Editing a nanobody against a bacterial chorismate mutase domain

The surface covered by this nanobody was a helical face of a bacterial chorismate mutase domain-containing protein, where a few nonpolar side chains lay among charged and amide-bearing ones. Nothing was measured in a laboratory: every structure and outcome was a computational prediction.

Target sequence: MNNKLKDFRKQIDEIDEQIVNLLAKRMQVVEKVGQYKKENNLPPLDNSRWQKVIESKKGFMKKIWKIIHDEALKVEKQIL

Starting nanobody: EVQLVESGGGLVQPGGSLRLSCAASGRRTYLGDMAWYRQAPGKGRELVAGITFLGRADYADSVKGRFTISRDNAKNTLYLQMNSLRPEDTAVYYCAASNRFTISPLGLREEDFDYWGQGTLVTVSS

This is the structural model for those sequences.
Amino acid sequence: MNNKLKDFRKQIDEIDEQIVNLLAKRMQVVEKVGQYKKENNLPPLDNSRWQKVIESKKGFMKKIWKIIHDEALKVEKQIL
Amino acid sequence: EVQLVESGGGLVQPGGSLRLSCAASGRRTYLGDMAWYRQAPGKGRELVAGITFLGRADYADSVKGRFTISRDNAKNTLYLQMNSLRPEDTAVYYCAASNRFTISPLGLREEDFDYWGQGTLVTVSS
């Protein structure tokens, strides 16, 4: 019991670390997007792009991507 | 453009303690893996400790049990608590950061770090 549960928790922890690392890297790319928009006088919100992104998500993933979107906008607005 | 600035170096007696800090500026988002390196006069630069984004840490054998690396991701700040200091710890200490995110705190080589501080001198002497 304890060893199996410990092993499953370790597997989840490793997956979670990869998820966190990918989200952090995604935010680095968002920073590059913000700098590009600043240099080209583009607004931070591209609603048509956002609608395409969220429409491609299903179930609880929509909730997750709304949070990701909100955090990405904060970064872009700080640059613009 | 990311700039790393170390602070906290100085002169300390053997057995003493110092806490180094490394502040990052010029980045609004996260830095990846971070590390402390050191270079004694006339010697090559060597890894002291590494830490992943989520805080997994590991150390060079020579400092295990005496040094503790940590980071504050909200502030993009790296720390090194140095206890039980010895004369052989005398060196210029450098903060390093990468754009790479790994799960292995000592998995990056020196050349894999993208940003480096200018260093802070630690002298351990009677």

Residues were numbered sequentially along each chain, without an antibody scheme. At the start, the nanobody's CDR1 loop gathered around target Glu31, CDR2 covered target Glu17, Val20 and Ala24, and Phe101 of CDR3 lay across target Asn21, Ala24, Lys25 and Gln28. Each round was compared with the parent sequence, the best design up to that point.

In round 1, calculations indicated that R27S, F53Y and L54A together were about neutral toward complex formation. Ser27 gave up a salt bridge to target Glu31, while binder Thr29 gained a backbone hydrogen bond to that residue. Tyr53 still covered target Val20 and Ala24, and the shorter Ala54 kept target Glu17 but lost Val20. Gains and losses may have cancelled, and the parent sequence was retained.

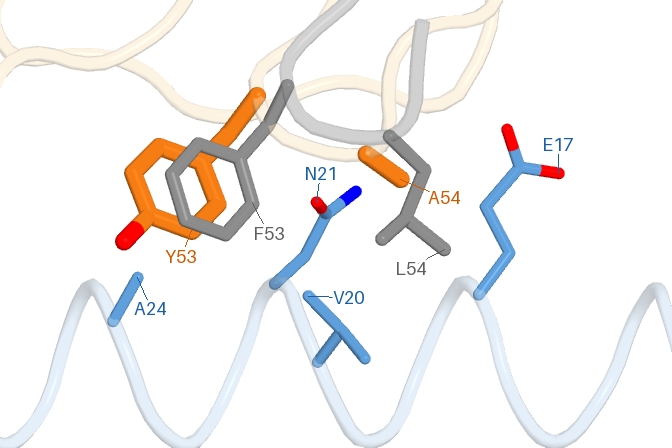
F53Y and L54A beside target Glu17, Val20 and Ala24, with old side chains gray, new ones orange and target residues blue. Only one of the repeated predictions is pictured each time, with dashes for its possible hydrogen bonds; the text goes by what most predictions agree on, which may be fewer bonds.

In round 2, variant T29Y/N99Y was predicted to be a compromised binder and was dropped. Thr29 had touched target Met27 and hydrogen-bonded to Glu31, whereas Asn99 had only grazed target Lys25 and Gln28. The variant could not be placed reliably, so crowding by the larger rings was only a possible explanation.

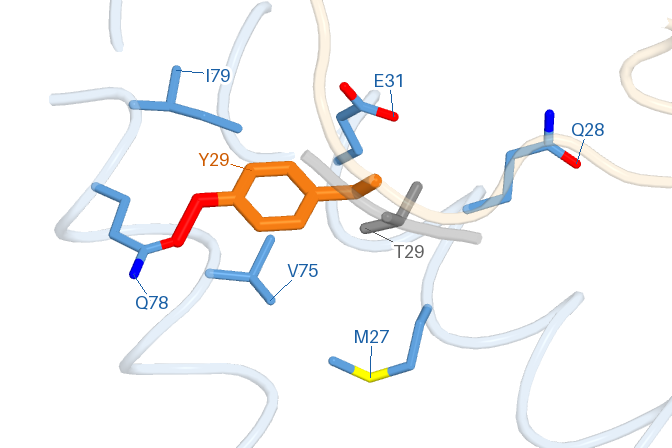
T29Y near target Met27, Glu31 and Gln78.

Round 3 brought R28Y, T29I and F53M: a probable impairment, and none was kept. Arg28 and Thr29 had both hydrogen-bonded to target Glu31, and Phe53 had covered target Val20 and Ala24. The new contacts were uncertain, but isoleucine lacks threonine's hydroxyl and methionine lacks a flat ring, and either loss could have mattered.

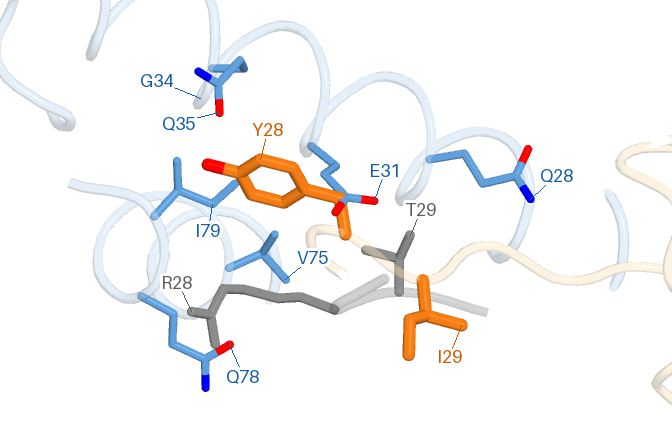
R28Y and T29I, overlaid on the earlier pose, near target Glu31 and Gln78.

In round 4, R27H with T102V was calculated to disfavor complex formation and was set aside. No dependable arrangement emerged. Histidine, shorter and mostly uncharged, may have been a poor substitute in Arg27's salt bridge to target Glu31, or valine may have disturbed Thr102's backbone hydrogen bond to target Asn21.

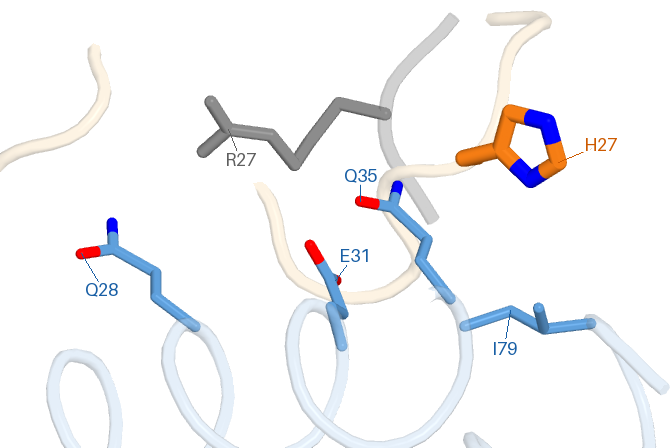
R27H near target Gln28, Glu31 and Gln35.

Variant R28G/L54E, in round 5, was modelled as a weaker binder and discarded. Arg28 had contacted target Glu31 and Gln78, and Leu54 had rested against target Glu17 and Val20. Although the new geometry was unresolved, a carboxylate beside target Glu17 would invite repulsion, and glycine might have loosened CDR1.

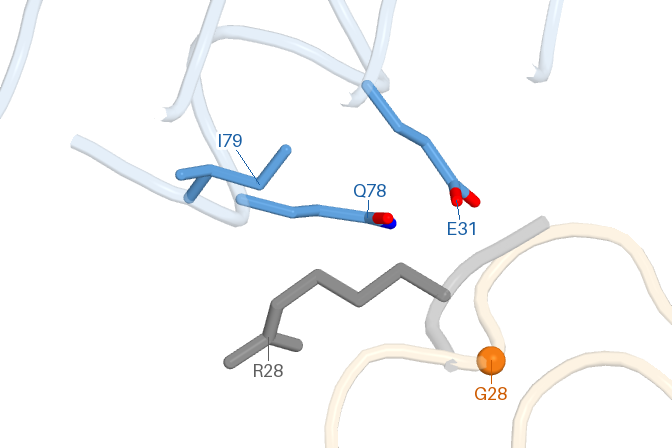
R28G near target Glu31, Gln78 and Ile79.

For N99L and T102G in round 6, the prediction was an impairment, leaving the parent sequence in place. Asn99 had made only marginal contact, and Thr102 had reached target Asn21 through a backbone hydrogen bond, which glycine can also form. With no trustworthy structure for the variant, the contacts did not explain the decline.

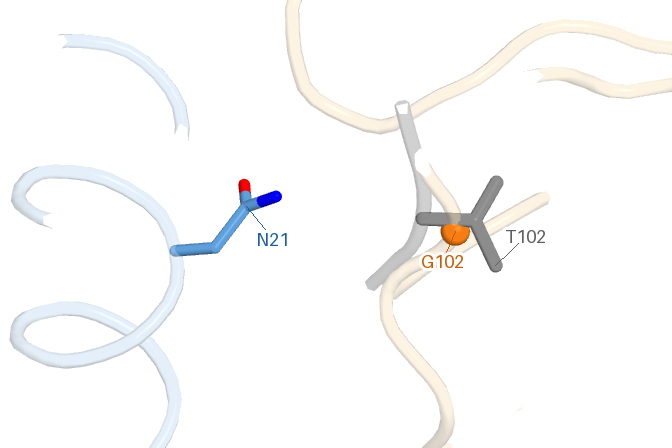
T102G beside target Asn21.

Calculations in round 7 indicated that R27G, G32L and T102R disfavored the complex, and they were not adopted. The edits removed the charge paired with target Glu31 and added bulk near target Gln28 and Asn21. Any of these might have unsettled the loops, whose placement on the target became uncertain.

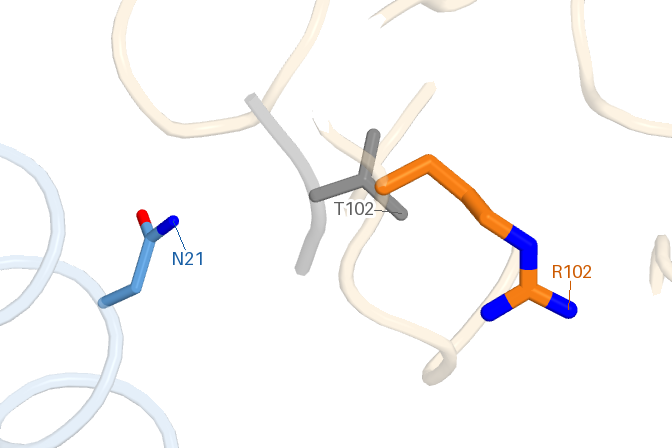
T102R, overlaid on the earlier pose, beside target Asn21.

In round 8, variant L54A/N99L/T102G was predicted to bind about as well as the parent sequence, which stayed. Ala54 retained target Glu17 but not Val20, and Leu99 gained a backbone hydrogen bond to target Gln28. Gly102 only brushed target Asn21, and binder Ile103 lost contact with target Glu17. Since L54A alone separated this variant from that of round 6, the smaller side chain appeared helpful in this background.

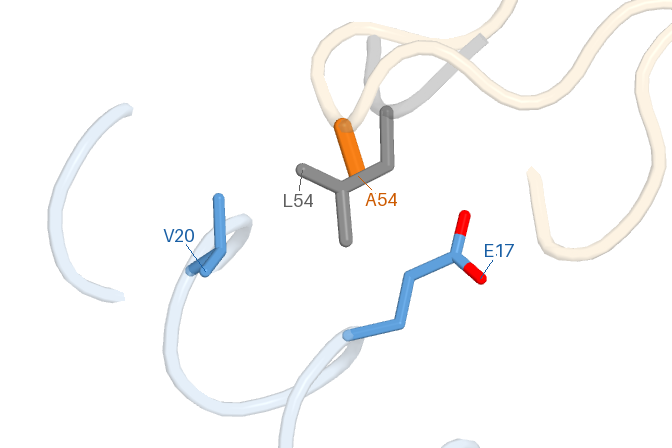
L54A beside target Glu17 and Val20.

Round 9 paired F53Q with T102N: a likely impairment, so neither was retained. The complex was poorly defined. Glutamine put a polar amide where Phe53 had covered the nonpolar target residues Val20 and Ala24, a plausible cost, although it could not be separated from the edit beside target Asn21.

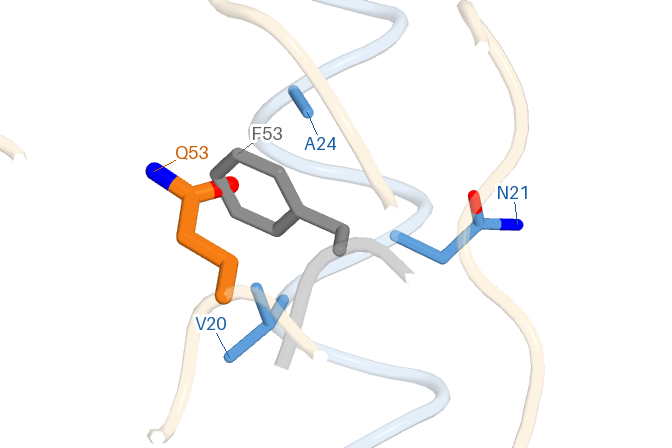
F53Q near target Val20, Asn21 and Ala24.

In round 10, Y30H, N99S and I103Y were computed to disfavor association and were left behind. Tyr30 had contacted target Ala24 and Gln28, and Ile103 had leaned on target Glu17. A smaller, more polar ring at the first position or a bulkier one at the second might have fitted poorly, but no reliable model showed this.

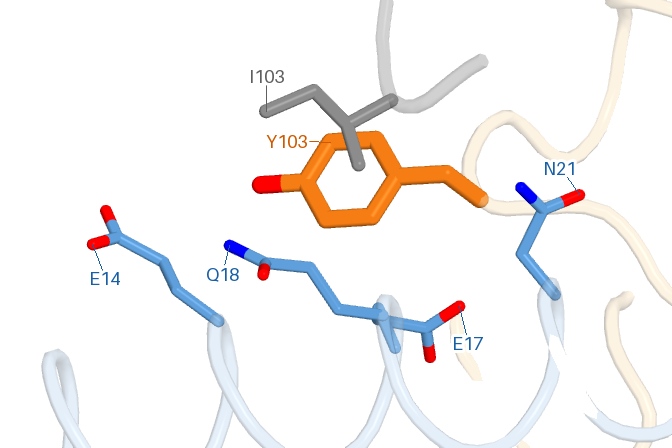
I103Y near target Glu14, Glu17, Gln18 and Asn21.

Variant F53Y/L54A/I103T, in round 11, was predicted to be an improved binder and became the parent sequence. Tyr53 preserved the ring over target Val20 and Ala24, Ala54 and Thr103 both kept contact with target Glu17, and binder Thr29 gained a backbone hydrogen bond to target Glu31. The smaller, polar threonine may have suited its acidic neighbor better than isoleucine. However, this variant also differed from that of round 1 in keeping Arg27, so I103T could not take sole credit.

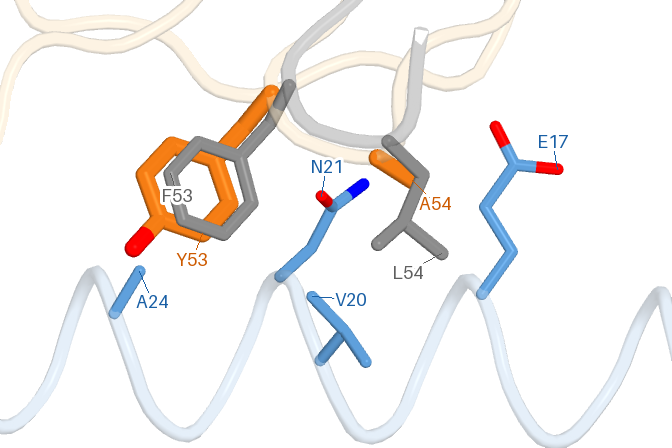
F53Y and L54A near target Glu17, Val20, Asn21 and Ala24.

Round 12 combined Y30I, A54D and F101W: a large predicted impairment, and the set was rejected. Isoleucine removed the ring lying on target Ala24 and Met27, aspartate brought a like charge toward target Glu17, and tryptophan enlarged a ring already seated against the helix. Without a credible new arrangement, each remained a possible cause.

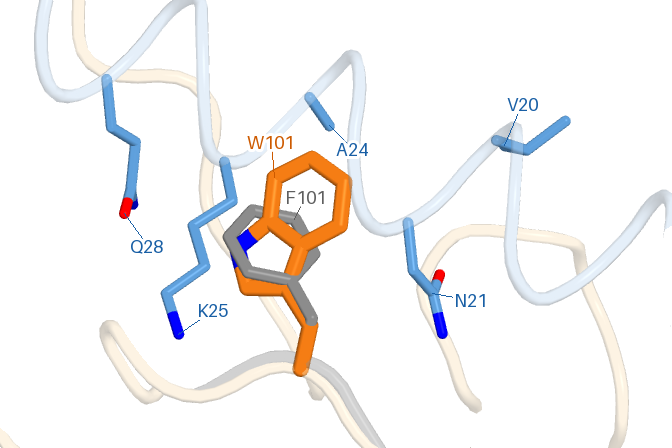
F101W, overlaid on the earlier pose, near target Asn21, Ala24, Lys25 and Gln28.

In round 13, calculations indicated that T29K, Y30K and T52Y strongly disfavored complex formation, and the parent sequence stood. Long, charged lysines replaced the threonine bonded to target Glu31 and the ring against target Met27, while tyrosine added bulk near target Glu17. The variant found no well-defined placement, suggesting that positive charge near a glutamate was not enough to offset these changes in shape.

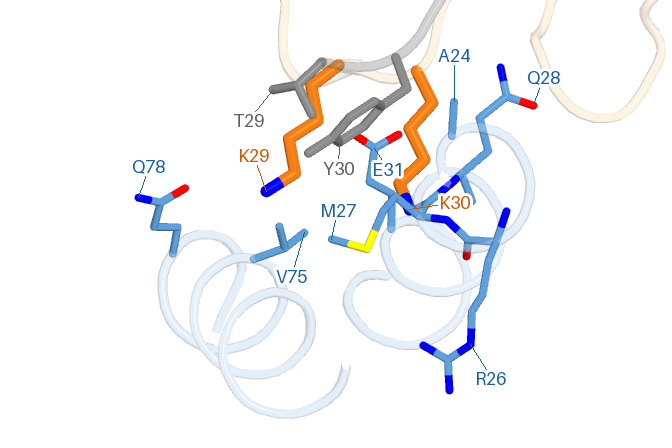
Y30K and T29K, overlaid on the earlier pose, near target Met27, Gln28 and Glu31.

In round 14, variant R28I/T52S behaved computationally as a better binder and was carried forward. Arg28 had by then only skimmed the helix, whereas Ile28 rested on target Gln28 and Lys32, whose methylene groups can support a nonpolar neighbor. Binder residue 52 remained peripheral. Elsewhere, Arg27 reached target Gln35 and formed a salt bridge with Glu39, Tyr30 gained packing against target Gln28, and Thr103 left target Glu17. A better seated CDR1 was a reasonable interpretation, though neither edit was tested alone.

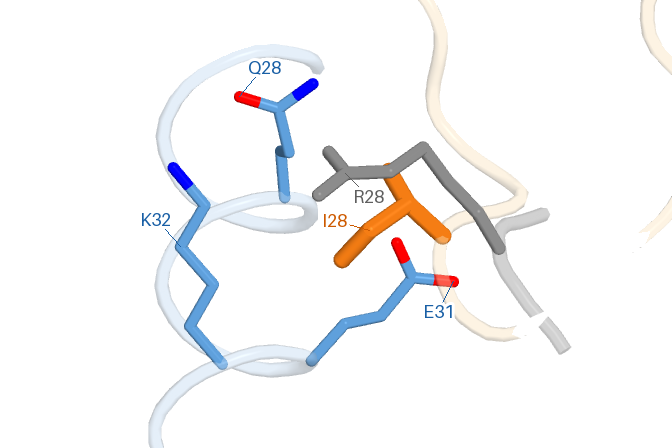
R28I beside target Gln28, Glu31 and Lys32.

For Y30D, L31M and F101R in round 15, the forecast was a severe impairment, and none was kept. Tyr30 and Phe101 had together covered the target from Asn21 to Glu31, while Leu31 had scarcely touched it. The new contacts could not be established, but exchanging both rings for charged groups probably removed much of the central packing.

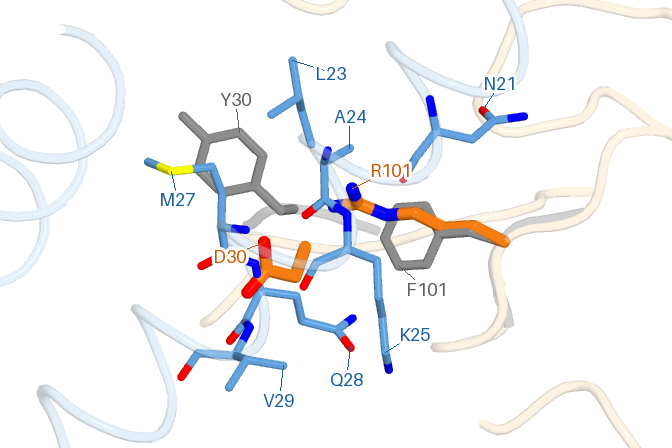
Y30D and F101R, overlaid on the earlier pose, near target Ala24, Lys25, Met27 and Gln28.

In round 16, Y30N, Y53L and F101W were calculated to disfavor the complex greatly and were discarded. All three original rings had met target Ala24, whose small side chain allows a close approach. Removing two and enlarging the third may have spoiled that fit, though the resulting geometry was indeterminate.

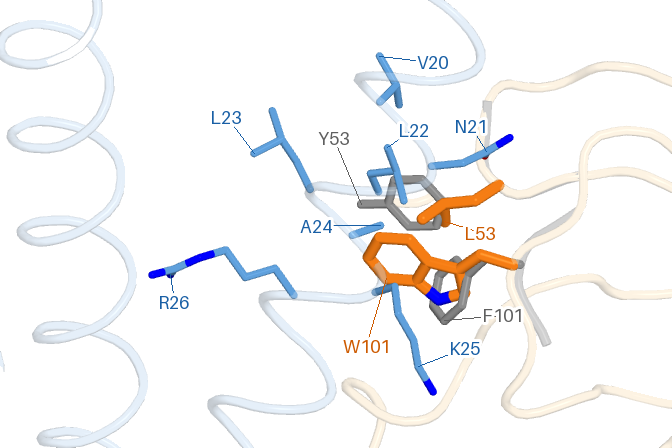
F101W and Y53L, overlaid on the earlier pose, near target Val20, Ala24 and Lys25.

Variant I28R/A54L/T103I, in round 17, was predicted to be a badly compromised binder and was not adopted. It restored three starting residues and yielded no convincing complex. In the parent sequence, Ala54 had lain against target Glu17 and Val20 with a backbone hydrogen bond to Asn21, an approach that leucine might have blocked. Losing Ile28's packing, or Thr103's polarity near target Gln18, could also have contributed.

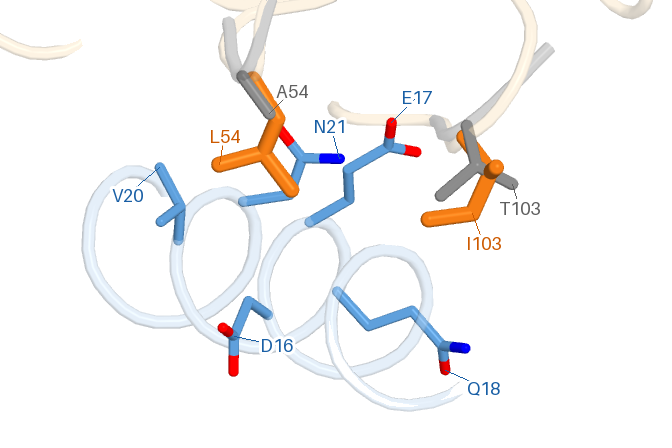
A54L and T103I, overlaid on the earlier pose, near target Glu17, Gln18, Val20 and Asn21.

Round 18 introduced R27S, D33Y and T102G: a probable improvement, and all three were kept. Ser27 lost the salt bridge to target Glu39, Tyr33 made no lasting contact, like the aspartate before it, and Gly102 preserved the backbone hydrogen bond to target Asn21. Binder Ile28 gained contact with target Glu31, while Phe101 lost contact with target Asn21. These exchanges did not clearly explain the gain.

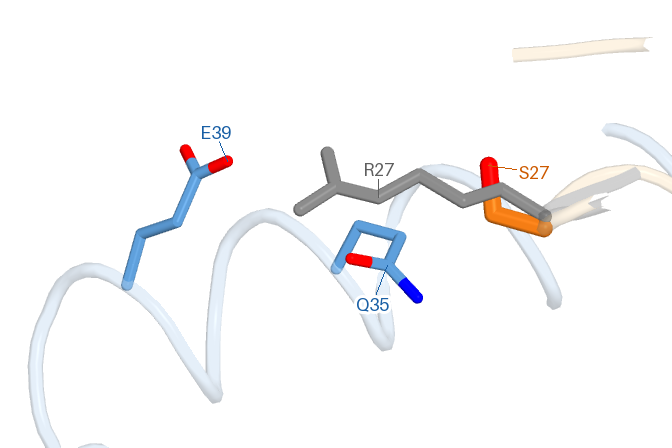
R27S near target Gln35 and Glu39.

The best design overall thus carried R27S, R28I, D33Y, T52S, F53Y, L54A, T102G and I103T. It was predicted to be far better than the start, although its modelled interface was only moderately certain.

Final nanobody: EVQLVESGGGLVQPGGSLRLSCAASGSITYLGYMAWYRQAPGKGRELVAGISYAGRADYADSVKGRFTISRDNAKNTLYLQMNSLRPEDTAVYYCAASNRFGTSPLGLREEDFDYWGQGTLVTVSS

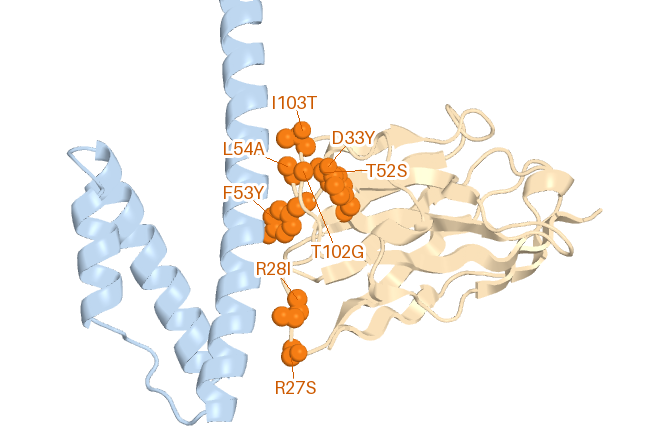
The final complex, with the target pale blue, the binder pale orange and side chains differing from the start as orange spheres.

Taken together, the predictions favored aromatic binder residues along the target helix from Val20 to Glu31: Tyr30, Phe101, and tyrosine or phenylalanine at 53. Around these they favored nonpolar Ile28 against target Gln28 and Glu31, small Ala54 near target Glu17 and Val20, and small, polar Thr103 by target Gln18. Polar links joined binder Thr29, Arg56 and Asn99 to target Glu31, Glu17 and Gln28, respectively, although Arg56 was never varied. Threonine or glycine at binder position 102 could support the backbone bond to target Asn21, and a salt bridge from position 27 was dispensable in the final setting. The designs to avoid, as far as combined edits could show, were those that replaced Thr29 or Tyr30, removed the ring at 53, put an acid at 54, or enlarged or charged the residue at 101.